Biochemist: Our target is a plasmid stabilization protein from Sphingobacteriaceae, and the sequence may be just one domain of it. Proteins with this name are typically toxins from toxin–antitoxin systems.
Target: MDYGLYFLDEVKSDIREAKDLYKTQKPGLEKRFAQEIKKSILKLQNHPKSYEIRYKNIRSVFTEVFPYAIHFFIDDKLKQVVIIAILHQSRNQNINQDR
Starting antibody, heavy-chain then light-chain variable domain: VH: QVQLQQSDAELVKPGASVKISCKASGYDLTFHEIHWVKQKPEQGLEWIGYIFPARGRTKYNEKFKGKATLTADKSSSTAYMQLNSLTSEDSAVYFCKMNPPGYWGQGTTLTVSS VL: DIVMTQSQKFMSTSLGNRVSVTCKASQNVDNDLAWFQQKPGQSPKTLIYSASNRLSGVPDRFTGSGSGTDFTLTINNVQSEDLAEYFCQQAYSFPRTFGGGTKLEIK

Backbone model:
Amino acid sequence: MDYGLYFLDEVKSDIREAKDLYKTQKPGLEKRFAQEIKKSILKLQNHPKSYEIRYKNIRSVFTEVFPYAIHFFIDDKLKQVVIIAILHQSRNQNINQDR
Amino acid sequence: QVQLQQSDAELVKPGASVKISCKASGYDLTFHEIHWVKQKPEQGLEWIGYIFPARGRTKYNEKFKGKATLTADKSSSTAYMQLNSLTSEDSAVYFCKMNPPGYWGQGTTLTVSS
Amino acid sequence: DIVMTQSQKFMSTSLGNRVSVTCKASQNVDNDLAWFQQKPGQSPKTLIYSASNRLSGVPDRFTGSGSGTDFTLTINNVQSEDLAEYFCQQAYSFPRTFGGGTKLEIK
């Protein structure tokens, strides 16, 4: 794995909101959510180009347990995976829209 | 090299509005955050806010809500900051910054003078 | 708002020396800290993001360290082109805030 990782500020907010929601539902669930996000990000960093382009240069990874999608693009010049959104799958929306 | 070209210096009267541009060359800014920063001599740097063009989403420092309006034109790879109801306190150099990769524009000097 | 403090406003050194610029946050910011270099009459230039990651094209004599509340930018083997003002910035919470800056001079 030789790709760096960059999170947009939008994504830090996405994670915080999801963790708060799950913590309200059941204490401890937010930690399991965070673990699954970390697991999915590690997977995509290994072979980021193996994931299908969904819109323009944006690719997606779906989490296994929680109903979320991680949206990212690859900056080959800087060797970075740039995470641009982490959205609940029930939000049937284009990434190029308000959430 | 990535270049962020900002519009020219402005000399304006109190009460006016200005619109500062920030044009990206070599990048499509759609999936980048464009941040704006104010710098006054000897007062350091203040973060104004950012726009994420893909979603049209903005976040503002509360201090600048109502003062600054951030927009972007994805087709021209240009971000804009409009400053309203100008006073002498708005005289400063204003920078745009594209994240990633963290490149800064050259700055736009705004002078508000009666 | 998170206050970022750079306690040394001025620092003097000689070419080839090692200098450390410090930055203290008023509360935990994890590793969400950046360092910028601004030369007289120029715009800032990003050196370090996420506390310790150099931006592409930044010389390896610049290193960032720290986490939580205490951060350090270390410049090894100071060169004449390193004479500038250095700012830290936290990206942990809204609004983003900068340190007051540290001006590096050569004797």
Residues are numbered sequentially along each chain. What does the site look like?

Structural biologist: Both the structures and the binding effects we discuss are computed scores and models, not laboratory measurements. The site mixes charge and grease. Target acids D9 and E10 sit near basic K12, beside a nonpolar patch that includes Y6, L78 and V82. In the starting model, heavy-chain R55 and light-chain R96 form salt bridges with E10 and D9, while light-chain D32 pairs with K12. Heavy-chain F31, P100 and P101 cover nonpolar surface.

Biochemist: In trial 1, heavy-chain E33, in CDR-H1, sits close to D9 despite their matching charges. What does E to G at position 33 do?

Structural biologist: It is predicted to diminish binding sharply, so the start remains the running best. E33 packs against L8 and D9 and hydrogen-bonds to the backbone of D9 and E10. The variant has no reliable modelled placement, but glycine has no side chain to make those contacts, which probably matters more than losing the charge clash.

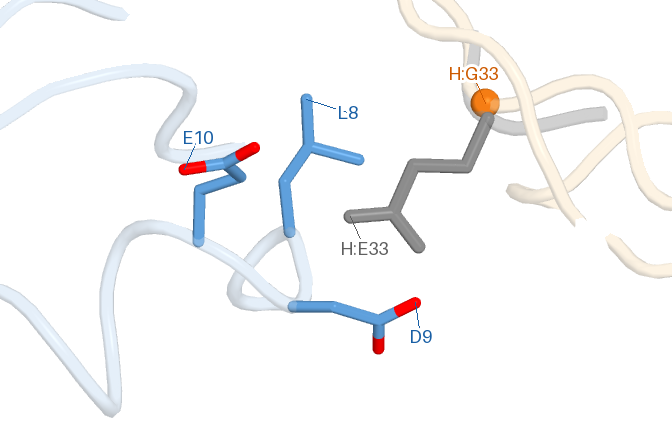
Heavy-chain E to G at position 33, with the old side chain gray, the new residue orange and target residues L8, D9 and E10 blue. Only one of the repeated predictions is pictured each time, with dashes for its possible hydrogen bonds; a bond that most other predictions lack is treated as absent in the text.

Biochemist: Trial 2 pairs R to K at heavy-chain position 55, in CDR-H2, with R to N at light-chain position 96, in CDR-L3. How does that fare?

Structural biologist: It performs about the same in silico, and the running best stays put. K55 keeps the salt bridge with E10 and adds packing on D98. N96 hardly reaches D9, where R96 had a salt bridge. Light-chain D32 also gains a salt bridge with R16, so gains may offset losses, though the pair can't be separated.

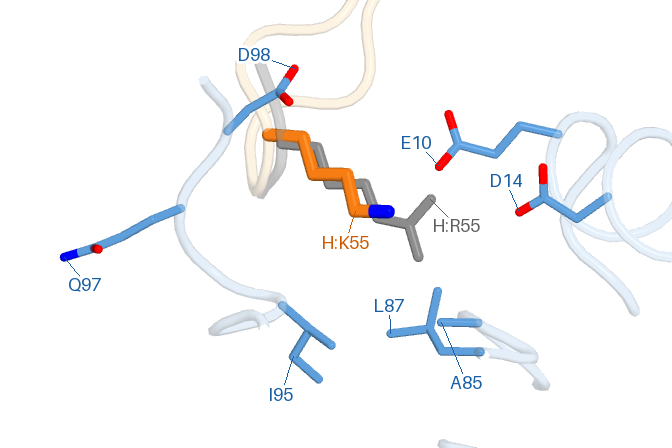
Heavy-chain R to K at position 55, near target residues E10, Q97 and D98.

Biochemist: Trial 3 makes three heavy-chain substitutions: E to N at position 33, F to R at position 52 and R to N at position 55. What happens?

Structural biologist: The trio is predicted to boost binding strongly and becomes the running best. N33 hydrogen-bonds to D9 and E10. R52 trades packing on L8 and E10 for packing on R99 and a hydrogen bond to its backbone. N55 gives up its salt bridge with E10 for hydrogen bonds to the backbone of N96 and R99. The antibody also shifts, bringing heavy-chain H35 and N99 into hydrogen bonds with D9. Replacing E33 with a neutral residue plausibly eases repulsion from D9, but no single substitution earns the credit.

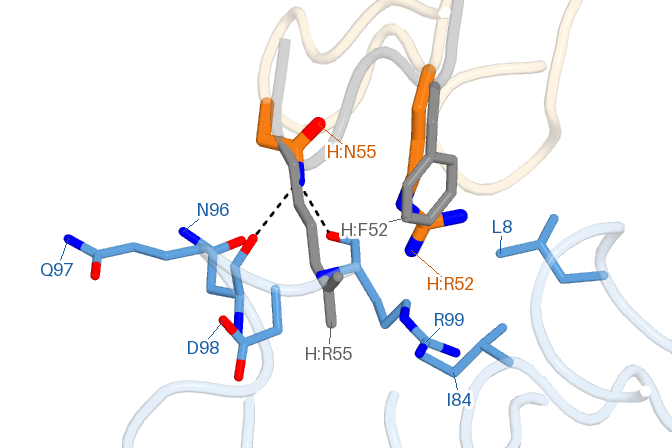
Heavy-chain R to N at position 55 and F to R at position 52, near target residues N96, D98 and R99, with the old binder laid onto the new pose.

Biochemist: Trial 4 tests heavy-chain position 55 alone, N to D. The two side chains are similar in size. Does the charge matter?

Structural biologist: Apparently so: it underperforms in silico by a wide margin, and the trio stays the running best. D55 finds no steady contact, and the model settles into a different pose. A likely reason is that a new negative charge suits this acidic neighborhood, with E10 and D98, poorly.

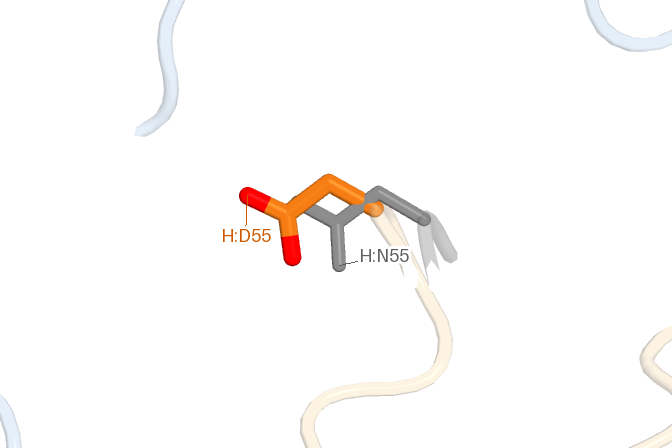
Heavy-chain N to D at position 55, with the old binder laid onto the new pose and no target residue close enough to be drawn.

Biochemist: Trial 5 combines N to E at heavy-chain position 55 with P to W at position 101, in CDR-H3. P101 packs on Y6 and Q80. The result?

Structural biologist: Predicted binding drops steeply, and the running best is unchanged. Neither new side chain has a trustworthy placement. E55 brings the same negative charge as D55, which may hurt again, but the bulky W101 could be equally at fault.

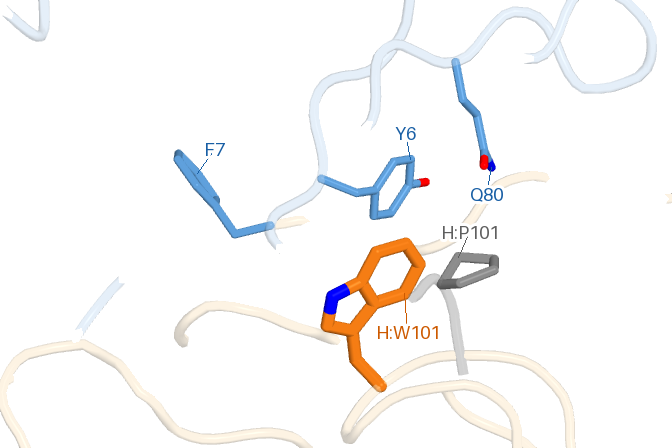
Heavy-chain P to W at position 101, near target residues Y6, F7 and Q80, with the variant laid onto the earlier design's pose.

Biochemist: Trial 6 puts a positive charge at heavy-chain position 55, N to R, alongside H to F at position 32, in CDR-H1. Does that help?

Structural biologist: No, the pair is predicted to diminish binding, and the running best holds. F32 keeps the packing on F73 that H32 had. R55 gains a salt bridge with D98, packing on Q97 and D98, and a hydrogen bond to the backbone of Q97, but loses N55's bonds to N96 and R99. The added positive charge may sit uneasily near R99.

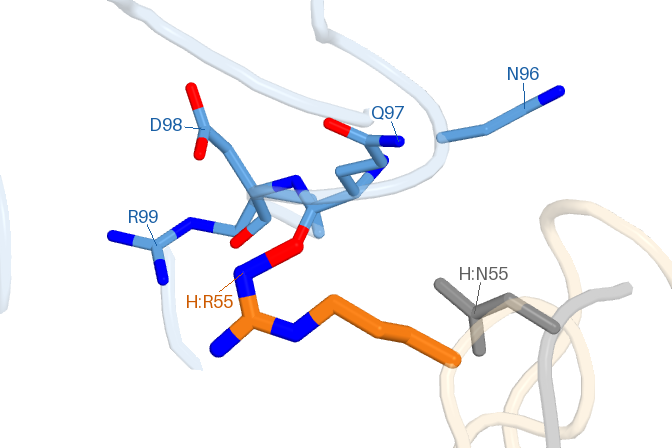
Heavy-chain N to R at position 55, near target residues N96, Q97, D98 and R99.

Biochemist: Trial 7 changes three heavy-chain residues: G to R at position 26, Y to Q at position 27 and Y to V at position 50. What do they give up?

Structural biologist: Together they underperform badly in silico, so nothing carries forward. Beforehand, G26 makes a backbone hydrogen bond to K77, Y27 packs on L78 and hydrogen-bonds to D75, and Y50 hydrogen-bonds to E10. The variant's contacts can't be read reliably. One possible strain is R26 facing K77, both positive, though the three effects aren't isolated.

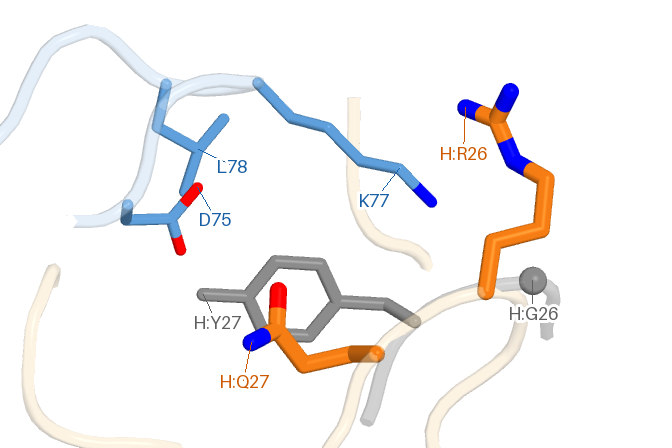
Heavy-chain Y to Q at position 27 and G to R at position 26, near target residues D75, K77 and L78, with the variant laid onto the earlier design's pose.

Biochemist: Trial 8 moves to the light chain, with A to G at position 91, in CDR-L3. Does so small a change register?

Structural biologist: Hardly: predicted binding is level with the running best, which stays. Neither residue has a steady target contact, so a neutral result is unsurprising.

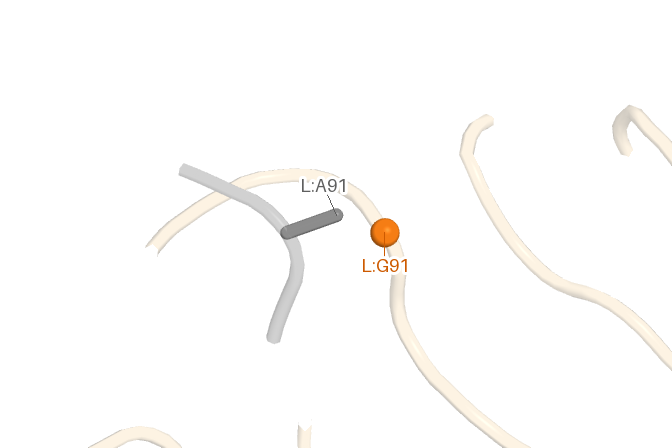
Light-chain A to G at position 91, with no target residue close enough to be drawn.

Biochemist: Trial 9 returns to heavy-chain position 27, now Y to R alone. Could a positive charge exploit D75?

Structural biologist: It does, yet the substitution is predicted to diminish binding and is not kept. R27 forms a salt bridge with D75, but Y27's packing on D75 and L78 goes. Heavy-chain H32 also loses F73. The new charge pair probably doesn't repay the lost aromatic surface.

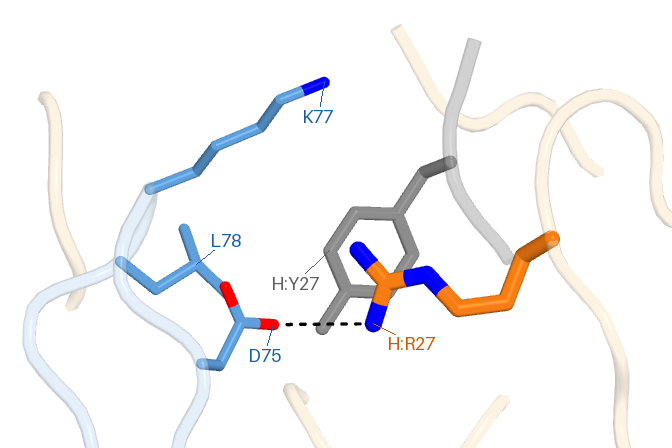
Heavy-chain Y to R at position 27, near target residues D75, K77 and L78.

Biochemist: In trial 10, heavy-chain position 101 goes from P to N. How does a polar residue do there?

Structural biologist: It underperforms in silico, leaving the running best in place. P101 packs on Y6 and Q80, whereas N101 only grazes L78 and Q80. Nearby, heavy-chain P100 loses V82 and light-chain Y49 loses Y6. Polar asparagine is probably a poorer match for this largely nonpolar patch.

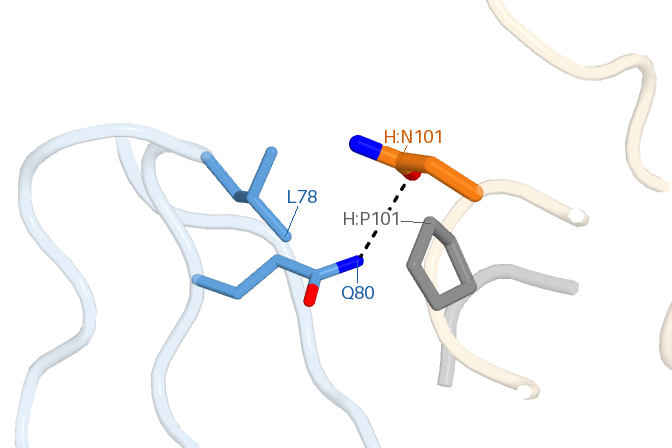
Heavy-chain P to N at position 101, near target residues L78 and Q80, with the old binder laid onto the new pose.

Biochemist: Trial 11 joins H to Y at heavy-chain position 32 with G to D at position 56, in CDR-H2. What changes?

Structural biologist: The pair outperforms the running best in silico and replaces it. H32 packs on F73, while Y32 packs on D75, L78 and V82 and hydrogen-bonds to D75 and Q80. Residue 56 has no steady contact before or after. Tyrosine's mix of aromatic ring and polar hydroxyl likely suits this patch, although D56 hasn't been tested separately.

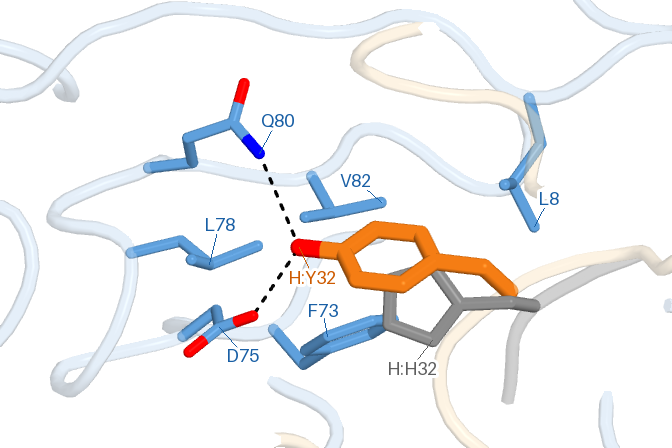
Heavy-chain H to Y at position 32, near target residues F73, D75, L78, Q80 and V82.

Biochemist: Trial 12 makes three heavy-chain substitutions: F to L at position 31, Y to D at position 32 and R to F at position 52. And the prediction?

Structural biologist: Binding is expected to fall dramatically, and the running best stands. F31's packing on F73 and D75, Y32's contacts and R52's hold on R99 are all at stake, with no dependable pose for the replacements. D32 would put a negative charge near D75, a plausible problem, but the blame remains shared.

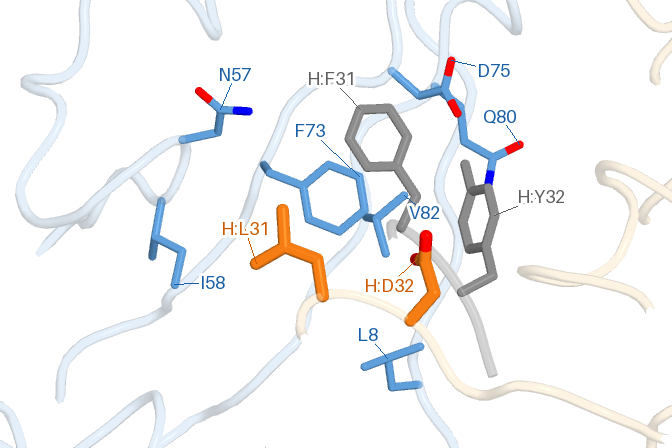
Heavy-chain Y to D at position 32 and F to L at position 31, near target residues F73, D75, Q80 and V82.

Biochemist: Trial 13 combines Y to T at heavy-chain position 50 with N to P at position 99, in CDR-H3. Do their polar contacts matter?

Structural biologist: Less than expected: the pair is predicted to bind about as well as the running best, which is retained. T50 loses Y50's packing on D9 and hydrogen bond to E10. P99 packs on Y6 but loses N99's hydrogen bonds to Y6 and D9. N33 and H35 lose their bonds to D9 too. Small gains elsewhere may compensate, but the contacts don't really explain the tie.

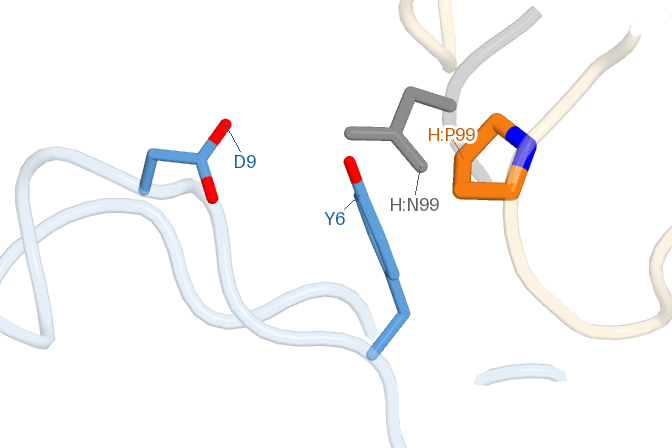
Heavy-chain N to P at position 99, near target residues Y6 and D9.

Biochemist: Trial 14 is a single substitution, R to S at heavy-chain position 57, in CDR-H2. R57 has a salt bridge with E10, but also sits near R99. Which wins?

Structural biologist: Removing it is predicted to boost binding, and S57 joins the running best. S57 makes no steady contact, so the salt bridge and the packing on D98 disappear. Relief from the like charge of R99 is a reasonable explanation. Heavy-chain P100 also gains packing on F7.

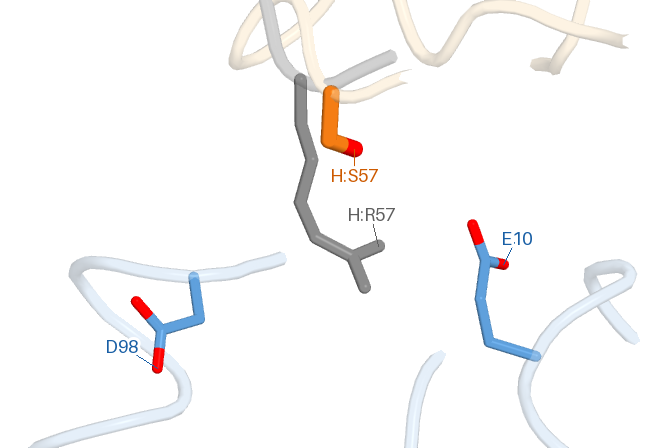
Heavy-chain R to S at position 57, near target residues E10 and D98.

Biochemist: Trial 15 pairs Y to S at heavy-chain position 32 with R to F at position 52. What is the effect?

Structural biologist: A severe predicted loss of binding, so the running best stays. Y32 packs on Y6, L78 and V82 and hydrogen-bonds to D75, and R52 packs on R99. The variant's pose is too uncertain to interpret. Serine is too small to replace tyrosine's aromatic surface, a likely contributor, though F52 may share the blame.

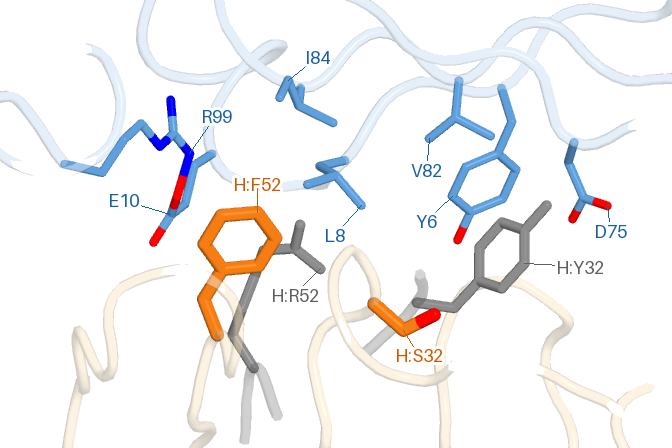
Heavy-chain Y to S at position 32 and R to F at position 52, near target residues Y6, D75, V82 and R99.

Biochemist: Trial 16 changes heavy-chain Y to H at position 32, N to E at position 33 and N to R at position 55. Each restores a starting residue. Does the design tolerate that?

Structural biologist: Not in silico, where it underperforms heavily; the running best is untouched. At stake are Y32's broad contacts, N33's hydrogen bond to D9 and N55's bond to the backbone of D98. No replacement is placed with confidence. E33 would again bring negative charge towards D9, a probable but unisolated cost.

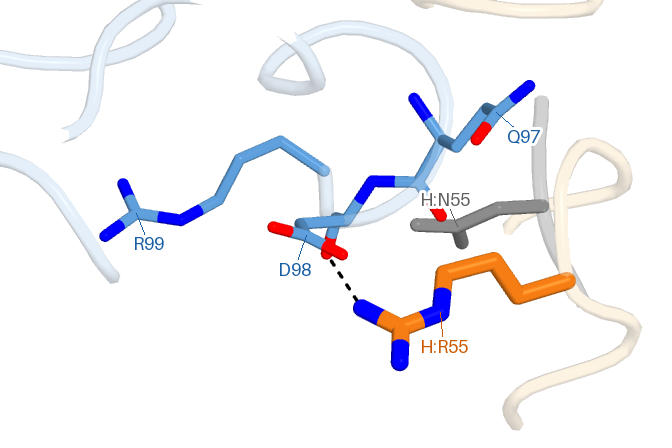
Heavy-chain N to R at position 55, near target residues Q97, D98 and R99.

Biochemist: Trial 17 tries M to I at heavy-chain position 98, in CDR-H3. Both are nonpolar, so is it a quiet swap?

Structural biologist: Not quite: it is predicted to diminish binding, and M98 stays. M98 has only a marginal contact with L78, and I98 has none. Heavy-chain Y32 also loses its packing on Y6. The different side-chain shape may disturb its neighbors, but the direct contacts explain little.

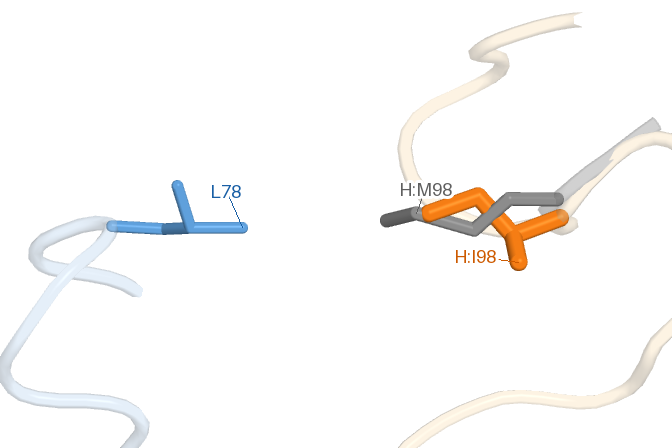
Heavy-chain M to I at position 98, near target residue L78.

Biochemist: Trial 18 replaces two arginines: R to M at heavy-chain position 52 and R to I at light-chain position 96. How do they compare?

Structural biologist: Far behind the running best in silico, so both arginines stay. M52 has only slight contact with L8 and R99, and I96 loses R96's salt bridge with D9. Heavy-chain Y32 also loses Y6 and L78. Losing the salt bridge may contribute, but N96 lost it in trial 2 without a clear penalty, so the cause stays open.

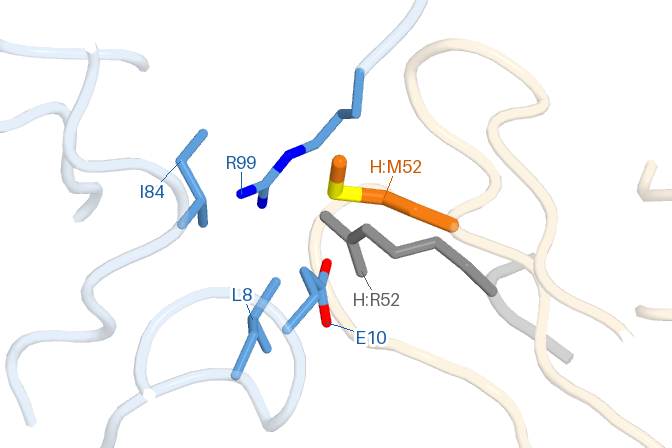
Heavy-chain R to M at position 52, near target residues L8, E10, I84 and R99.

Biochemist: So which design finishes on top?

Structural biologist: The one from trial 14, predicted to bind far better than the start. It carries heavy-chain Y32, N33, R52, N55, D56 and S57.
Final design, heavy-chain then light-chain: VH: QVQLQQSDAELVKPGASVKISCKASGYDLTFYNIHWVKQKPEQGLEWIGYIRPANDSTKYNEKFKGKATLTADKSSSTAYMQLNSLTSEDSAVYFCKMNPPGYWGQGTTLTVSS VL: DIVMTQSQKFMSTSLGNRVSVTCKASQNVDNDLAWFQQKPGQSPKTLIYSASNRLSGVPDRFTGSGSGTDFTLTINNVQSEDLAEYFCQQAYSFPRTFGGGTKLEIK

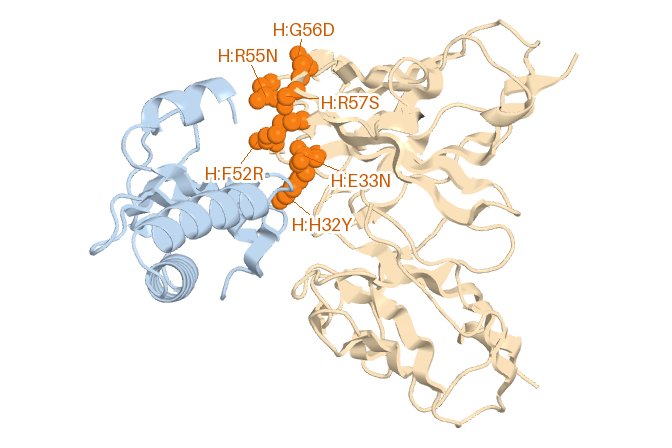
The whole final complex, with the target pale blue, the binder pale orange and the side chains that differ from the start shown as orange spheres.

Biochemist: What, then, does this target want from a binder?

Structural biologist: The predictions favor an aromatic residue with a polar group at heavy-chain position 32, where tyrosine spans Y6, L78, V82 and D75. Position 27 also favors tyrosine, since arginine falls short despite its salt bridge with D75. Position 101 favors compact, nonpolar proline over asparagine.

Near D9, a neutral hydrogen-bonding residue such as asparagine looks best at position 33, though it was only tested in combinations. Position 55 favors asparagine, which reaches the target's backbone. Aspartate there is predicted to be very costly, and glutamate and arginine do poorly in combinations. At position 57, small serine beats arginine, so a salt bridge isn't worth having at any price.

Arginine at position 52 looks valuable, but each replacement came with other changes. The evidence is weaker still for light-chain R96 and heavy-chain Y50, whose replacements sometimes cost nothing clear. Above all, avoid adding negative charge beside D9, E10, D75 or D98, crowding positive charge around R99, or giving up aromatic cover on the nonpolar patch.